Interviewer: This site on nitrogen regulatory protein P-II mixes acidic side chains, which are costly to bury without polar partners, with prolines and other small nonpolar residues. How does a nanobody satisfy both?

The target sequence is MAEMQMVLIVCDAGVTARVTEIINEAGAPGYTVLHDATGKGESGPRENTPIWPGLNSVILCAVPADCVPNIREGLDALRKQRSARHLPLKMFVWALEEAH

The starting nanobody is QVQLQESGGGLVQAGGSLRLSCAASGSISNARLLGWYRQAPGKQRELLASISNRGRKYYADSVKDRFTISRDNAKNTVYLQINSLKPEDTAVYYCNSIYAIGPVSADEYWGQGTQVTVSS

The two are predicted to dock like this:
């Protein structure tokens, strides 16, 4: 049995298609996208920018652990592209325990 | 059950090259990830390179410019070209295959390993 991990990516909605392509190319069996994810709070001017509220996607995928370096490398390359350098792009990873 | 058999190891002088092969007893076209690892005496096994079912390749920083992974689905074989070899590359090299068996589970298979020895 291979070790499985959950990958959660929060990104600018404009790069969602590129992120899902990276995940698929890394060997992910599938993913789920939550479109139009917004955050709210009173922590400052981010509430007033059109770039953050209503412009995020959240992507979840369960992958074999050894796919994670490939996904990370693809996201790092995307972040370095001039068109994406300043866009939100964050990856979180945690271990999965198979439920009964 | 998939069985994996590595070959192509041996003794080589520093600066030399080898091509390692890993023959699978079953189809590799559905493997989510195919990988090459090595383990030197007294060290932990390390991932060197992987190739996904979609052809995306990964390389560890220590080998990125010298090693190349490839696959031939028709022959059920994965390859590792290892160039500019150094004595510190001396290790047993293993191939590994991973298959999804459910949405959150996968099976993993390992070869027996092939010895690579690099002399100065």
């Amino acid at each position: 049995m291979a070790e499985m991990q959950m990958v959660l990516i929060v990104c600018d909605a404009g790069v969602t298609a590129r992120v899902t392509e990276i995940i698929n190319e890394a060997g992910a069996p599938g993913y789920t996208v939550l479109h139009d994810a917004t955050g709210k709070g009173e922590s400052g001017p981010r509430e007033n920018t059109p770039i953050w509220p209503g412009l995020n996607s959240v992507i979840l995928c369960a992958v074999p652990a050894d796919c994670v370096p490939n996904i990370r490398e693809g996201l790092d390359a995307l972040r370095k592209q001039r068109s994406a350098r300043h866009l939100p792009l964050k990856m979180f990873v945690w271990a999965l325990e198979e439920a009964h | 059950q998939v069985q994996l058999q590595e070959s192509g190891g041996g003794l080589v002088q520093a600066g030399g090259s080898l091509r390692l092969s890993c023959a699978a007893s079953g189809s590799i076209s559905n493997a989510r990830l195919l990988g090459w690892y090595r383990q030197a005496p007294g060290k932990q096994r390390e991932l060197l390179a992987s190739i996904s079912n979609r052809g995306r390749k990964y390389y560890a920083d220590s080998v990125k410019d010298r090693f190349t992974i490839s696959r031939d689905n028709a022959k059920n074989t994965v390859y590792l070209q290892i160039n500019s070899l150094k004595p510190e590359d001396t290790a047993v090299y293993y191939c590994n295959s991973i298959y999804a068996i459910g949405p959150v589970s996968a099976d993993e298979y390992w070869g027996q390993g092939t010895q690579v020895t690099v002399s100065s």

Designer: All structures and binding effects here are computed, not measured. Numbering is sequential along each chain, without an antibody scheme. Initially, the binder's CDR2 lies against target Glu25 and Asn70, CDR1 meets target Asp66, and CDR3 runs alongside the target's N-terminus. Each mutant is compared with the parent sequence, the best design so far.

Interviewer: Is the Ser52→Gly/Tyr58→Val/Ala106→Met mutant predicted to bind more strongly?

Designer: No, it is predicted to bind far more weakly, with no reliable pose. In the parent, binder Ser52 hydrogen-bonds to the backbone of target Glu25, binder Tyr58 rests on target Pro69 and Asn70, and binder Ala106 shares a backbone hydrogen bond with target Ala2. Any of the mutations could be responsible.

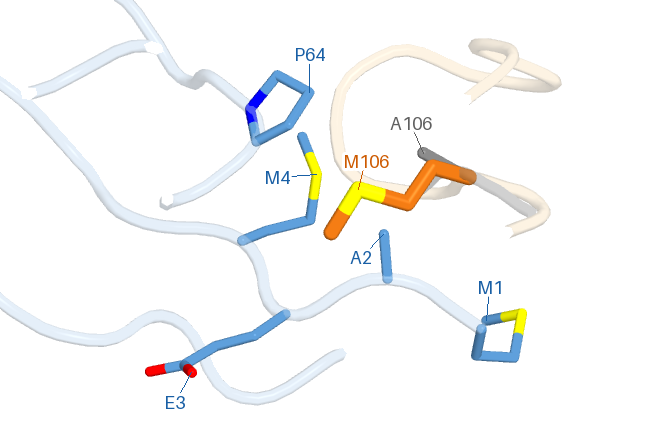
Ala106→Met is overlaid on the parent's pose near target Ala2, Met4 and Pro64, with the old side chain gray, the new one orange and target residues blue. The close-ups each come from a single predicted structure, whose polar contacts are dashed; the discussion ignores those that don't recur across predictions.

Interviewer: Give me a call on Leu33→Phe: keep, cut, or indifferent?

Designer: Cut; predicted binding worsens sharply. Binder Leu33 fits against target Asp66 and Cys67, and the mutant cannot be placed with confidence. A rigid, larger ring probably does not fit that space.

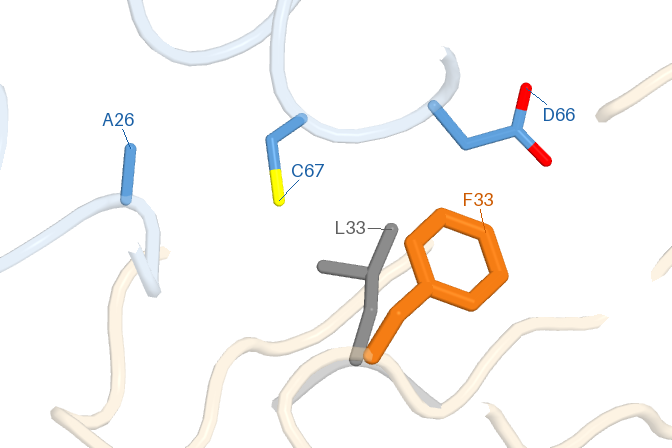
Leu33→Phe is overlaid on the parent's pose beside target Ala26, Asp66 and Cys67.

Interviewer: Does Ser52→His/Ile101→Tyr/Ala106→Tyr make it bind better?

Designer: No, modelled binding is far worse, and no dependable complex emerges. Rings replace smaller binder residues that touch target Glu25, Met1 and Ala2, respectively. Crowding is plausible, though I cannot say where.

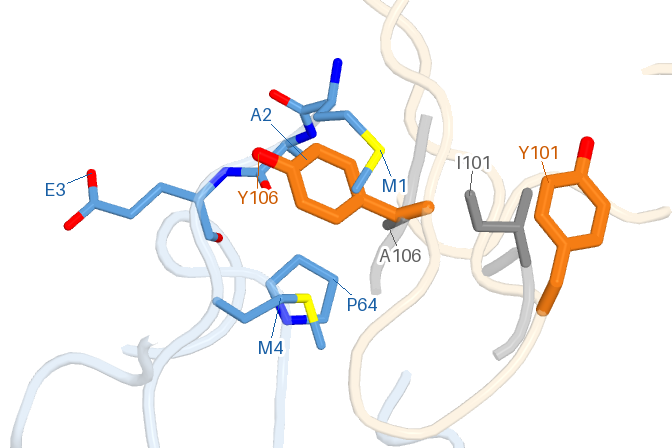
Ala106→Tyr and Ile101→Tyr are superimposed on the parent's pose near target Met1, Ala2 and Pro64.

Interviewer: What would you expect from Glu108→Lys?

Designer: Expect stronger binding. Binder Glu108 holds a negative charge near target Asp66. Lysine keeps the contact with target Ala2 and forms a salt bridge to that aspartate, probably turning repulsion into attraction. Other contacts shift too: binder Leu47 gains target Pro69, while binder Arg56 loses target Asn70. This becomes the parent sequence.

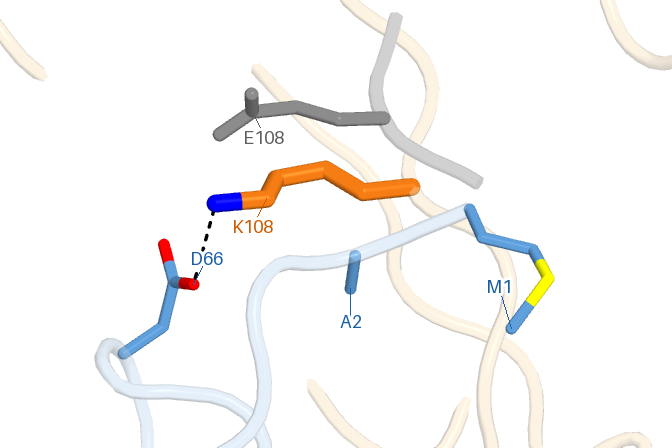
Glu108→Lys is shown with target Met1, Ala2 and Asp66.

Interviewer: Would Ser105→Trp be preferred over the parent sequence?

Designer: No, the parent is predicted to bind better. Binder Ser105 only grazes target Met1, Met4 and Pro29, whereas tryptophan lies against both methionines and target Ala99. That added packing does not explain the loss.

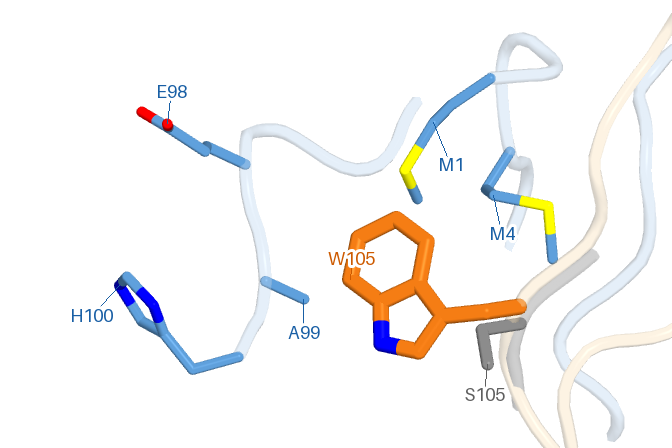
Ser105→Trp is shown with target Met1, Met4 and Ala99.

Interviewer: Is Arg32→Ile predicted to bind more strongly?

Designer: Yes, it appears stronger in the prediction. Binder Arg32 touches target Gly27 and Pro29 and hydrogen-bonds to the backbone of target Ala28. Isoleucine instead settles on target Pro64, and binder Arg56 regains target Asn70. A compact hydrocarbon may suit this proline-rich patch better than a charged group. The mutation is carried forward.

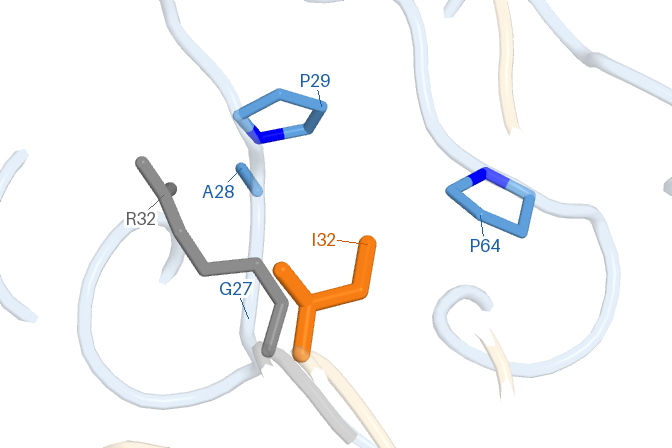
Arg32→Ile is shown with target Gly27, Ala28, Pro29 and Pro64.

Interviewer: Keep, cut, or indifferent on Arg54→Lys?

Designer: Indifferent; predicted binding is about flat. Both side chains lie against target Glu25, and lysine adds a hydrogen bond to target Asn24 without evident benefit. Either long, positive residue seems to serve, and the parent retains arginine.

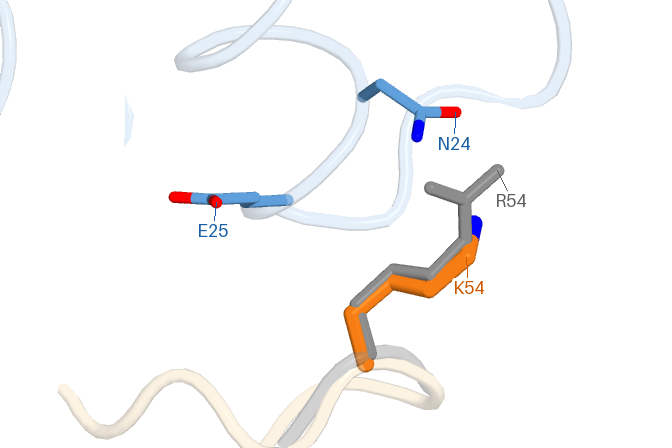
Arg54→Lys is shown beside target Asn24 and Glu25.

Interviewer: Does Pro103→Arg/Val104→Phe/Asp107→Asn improve binding?

Designer: Yes, computed binding goes up, and this becomes the parent sequence. The contacts offer little explanation. Binder Arg103 skims target residues Pro29 to Thr32, binder Phe104 touches target Ala62 more lightly than valine does, and binder Asn107, like aspartate, just brushes target Met1 and Ala2. The added net positive charge might suit an acidic target, but no single mutation can take the credit.

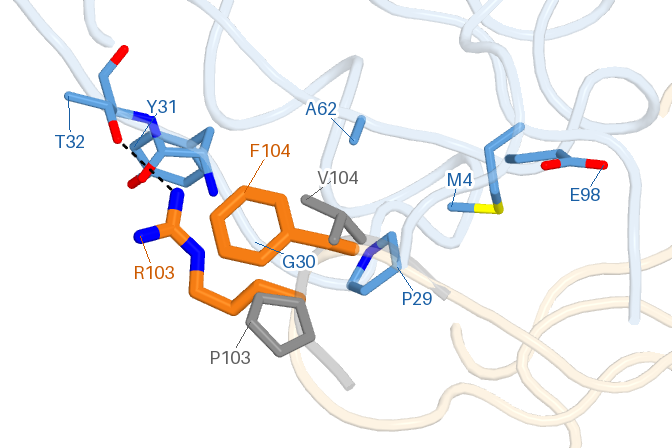
Val104→Phe and Pro103→Arg are shown with target Met4, Pro29 to Thr32, and Ala62.

Interviewer: What would you expect from Lys57→Trp/Gly102→Leu/Arg103→Tyr?

Designer: Expect much weaker binding. Binder positions 57 and 102 remain at the fringe of the interface, while binder Tyr103 presses on target Pro29 and Gly30. Binder Arg56 loses its hold on target Asn70, but that does not identify which mutation does the harm.

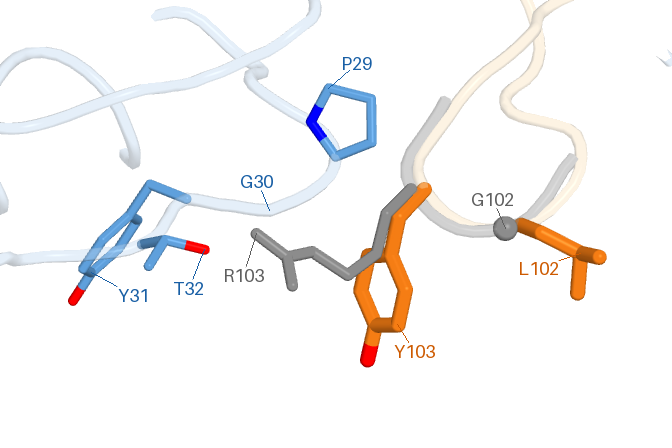
Arg103→Tyr and Gly102→Leu are shown with target Pro29 to Thr32.

Interviewer: Would Lys108→Asp be preferred over the parent?

Designer: No, the parent is predicted to bind far better, and the mutant has no trustworthy pose. Aspartate puts an acid where lysine pairs with target Asp66. Together with the glutamate result, this suggests that charge matters here.

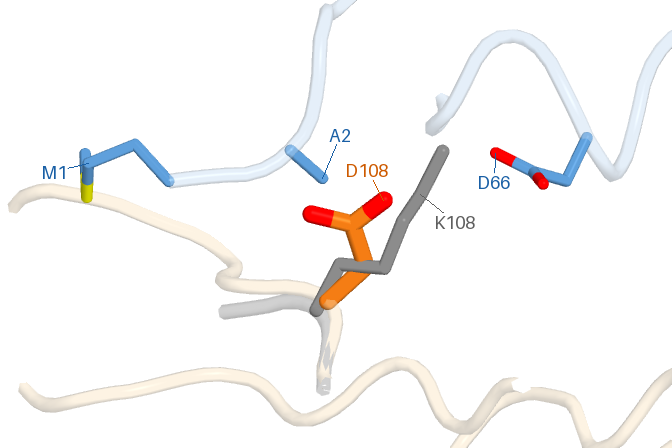
Lys108→Asp is overlaid on the parent's pose near target Ala2 and Asp66.

Interviewer: Is Ala106→Leu predicted to bind more strongly?

Designer: No, predicted binding is far weaker, with no clear placement on the target. Binder Ala106 bonds to target Ala2 backbone to backbone, which requires the chains to approach closely. Leucine has the same backbone groups, so its bulk is the likely problem.

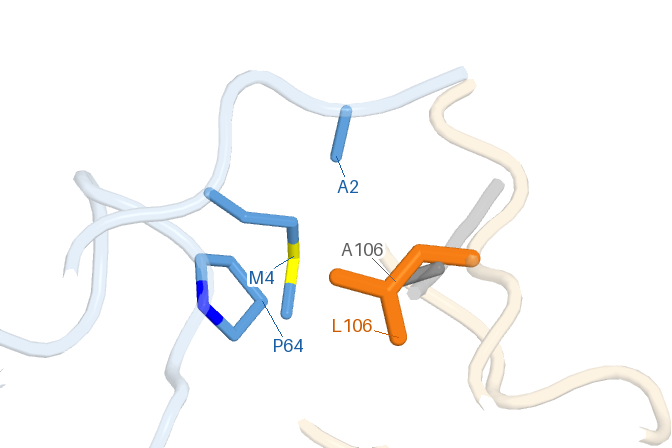
Ala106→Leu is superimposed on the parent's pose among target Ala2, Met4 and Pro64.

Interviewer: What is your call on Asn30→Pro/Arg103→Pro/Asn107→Asp?

Designer: Cut; modelled binding worsens. Binder position 30 has no lasting target contact either way, and positions 103 and 107 touch only lightly, so contacts leave this unexplained. Restoring their starting residues lowers the net charge, but the new proline could also distort CDR1.

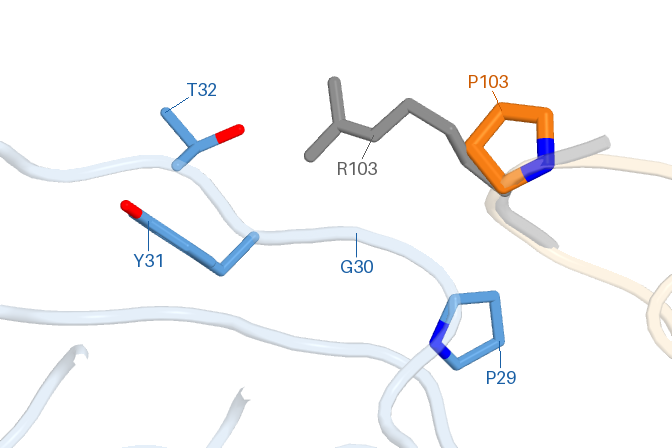
Arg103→Pro is shown with target Pro29 to Thr32.

Interviewer: Does Ile32→Thr/Lys57→Ser/Arg103→Thr make it bind better?

Designer: No, it is predicted to bind worse. Binder Thr32 trades packing on target Pro29 and Pro64 for a hydrogen bond to the backbone of target Gly27. Binder Ser57 makes no steady contact, and binder Thr103 meets target Gly30 and Tyr31. Binder Arg56 also comes near the like-charged target Arg18. Lost proline packing and altered charge may both contribute.

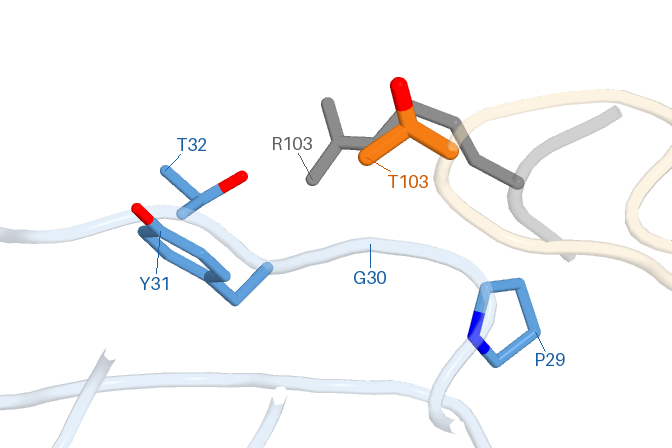
Arg103→Thr is shown with target Pro29 to Thr32.

Interviewer: What would you expect from Tyr58→Gln/Phe104→Trp/Ser105→Arg?

Designer: Expect weaker binding. Binder Tyr58 spans target Pro69, Asn70 and Glu73, while glutamine reaches only the asparagine. Binder Trp104 rests on target Ala62 and binder Arg105 forms a salt bridge with target Glu98, but these gains may not offset the thinner coverage of the helix.

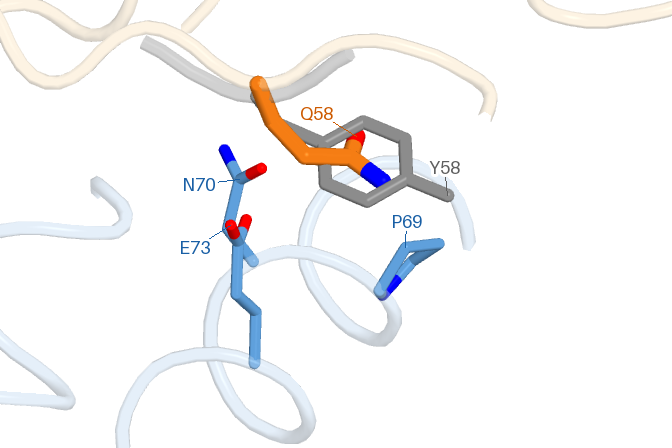
Tyr58→Gln is shown with target Pro69, Asn70 and Glu73.

Interviewer: Would Arg54→Glu/Ile98→Leu/Ala106→Leu be preferred over the parent?

Designer: No, computed binding is far better for the parent, and the mutant's pose is uncertain. It puts an acid beside target Glu25 and reshapes the side chain lying on target Pro64 and Asp66. Since Ala106→Leu alone causes a large drop, the other mutations cannot be judged.

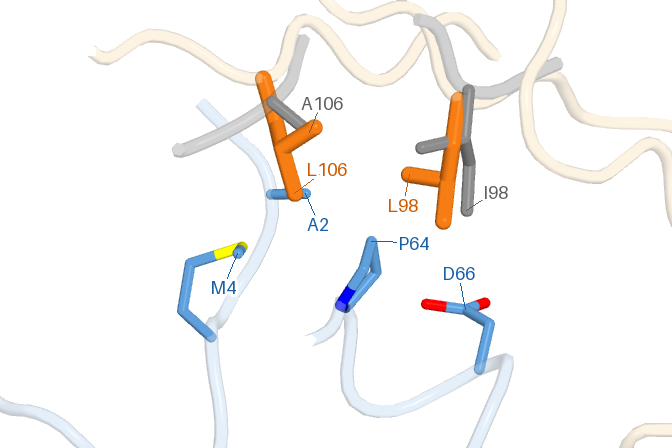
Ala106→Leu and Ile98→Leu are overlaid on the parent's pose near target Ala2, Pro64 and Asp66.

Interviewer: Is Tyr58→Phe/Asn96→Asp/Ile101→Thr predicted to bind more strongly?

Designer: No, the prediction is weaker. Binder Asn96 hydrogen-bonds to target Asp66, whereas aspartate confronts it with a like charge. Binder Phe58 keeps target Pro69 and Asn70 but loses target Glu73, as does binder Lys64, and binder Thr101 loses a faint contact with target Met1. Repulsion would echo binder position 108, though it is not isolated here.

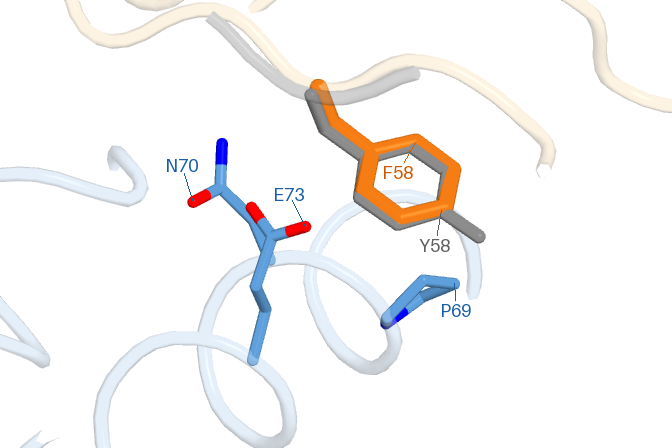
Tyr58→Phe is shown with target Pro69, Asn70 and Glu73.

Interviewer: Keep, cut, or indifferent on Tyr58→Val/Ser105→Lys/Ala106→Phe?

Designer: Cut; predicted binding falls steeply. Binder Val58 misses target Pro69, and binder Lys105 finds no steady partner. Binder Phe106 keeps the backbone bond and adds contact with target Met4, Pro29 and Pro64, but binder Ala100 loses target Pro29. A large residue at binder position 106 can therefore be placed, perhaps at its neighbours' expense, though the blame may be shared.

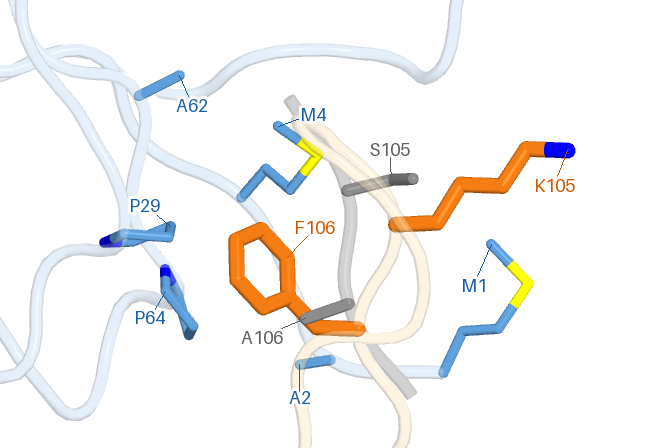
Ala106→Phe and Ser105→Lys are shown with target Ala2, Met4, Pro29 and Pro64.

Interviewer: Does Lys108→Tyr make it bind better?

Designer: No, modelled binding is much worse. Tyrosine touches target Ala2 and Pro64 and hydrogen-bonds to target Asp66, but the salt bridge disappears, along with binder Asn96's bond to that aspartate. A neutral donor seems a poor substitute for a positive charge.

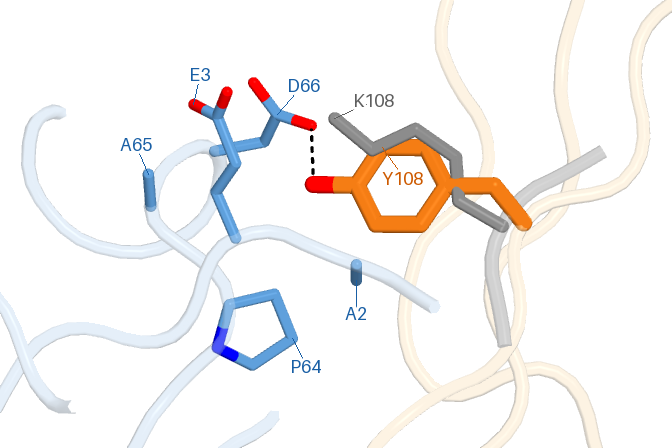
Lys108→Tyr is shown with target Ala2, Pro64 and Asp66.

Interviewer: What would you expect from Gly102→Leu alone?

Designer: Expect far weaker binding. Both residues merely graze target Pro29, although binder Ala100 loses its packing there. Glycine can adopt backbone angles that leucine disfavors, so CDR3 may need it for shape. This mutation could also account for the earlier triple mutant containing it.

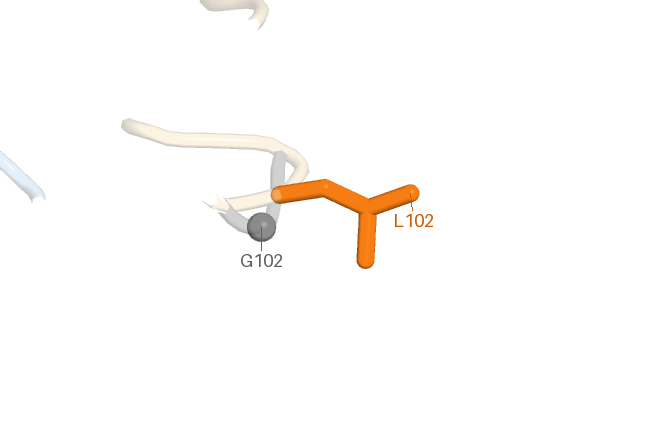
Gly102→Leu is shown with no target residue close enough to draw.

Interviewer: Which design is best overall?

Designer: The one carrying Arg32→Ile/Pro103→Arg/Val104→Phe/Asp107→Asn/Glu108→Lys. It is predicted to bind far better than the starting nanobody, with a confidently modelled interface.

Its sequence is QVQLQESGGGLVQAGGSLRLSCAASGSISNAILLGWYRQAPGKQRELLASISNRGRKYYADSVKDRFTISRDNAKNTVYLQINSLKPEDTAVYYCNSIYAIGRFSANKYWGQGTQVTVSS

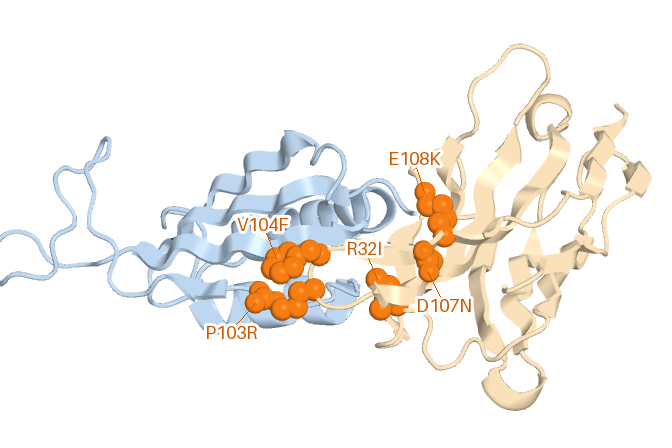
The final complex shows the target in pale blue and the binder in pale orange, with side chains that differ from the start as orange spheres.

Interviewer: What does this target want from a binder?

Designer: Around target Asp66, the predictions favor a positive charge and hydrogen-bond donors, supplied by binder Lys108, Tyr37 and Asn96. They favor aliphatic residues over target Pro29, Pro64 and Cys67, a surface covered by binder Ile32, Leu33, Ile98 and Ala100. Along the target helices, the best design keeps binder Ser52 and a long, positive residue at 54 by target Glu25, binder Arg56 and Tyr58 on target Asn70, and binder Lys64 paired with target Glu73, though most of these are not varied alone.

In CDR3, the predictions favor keeping binder Gly102 and Ala106 small, and they support binder Arg103, Phe104 and Asn107 only as a group. They argue against acids facing target Asp66, tyrosine in place of binder Lys108, and added bulk at binder positions 33, 102, 105 and 106, even when that bulk makes new contacts.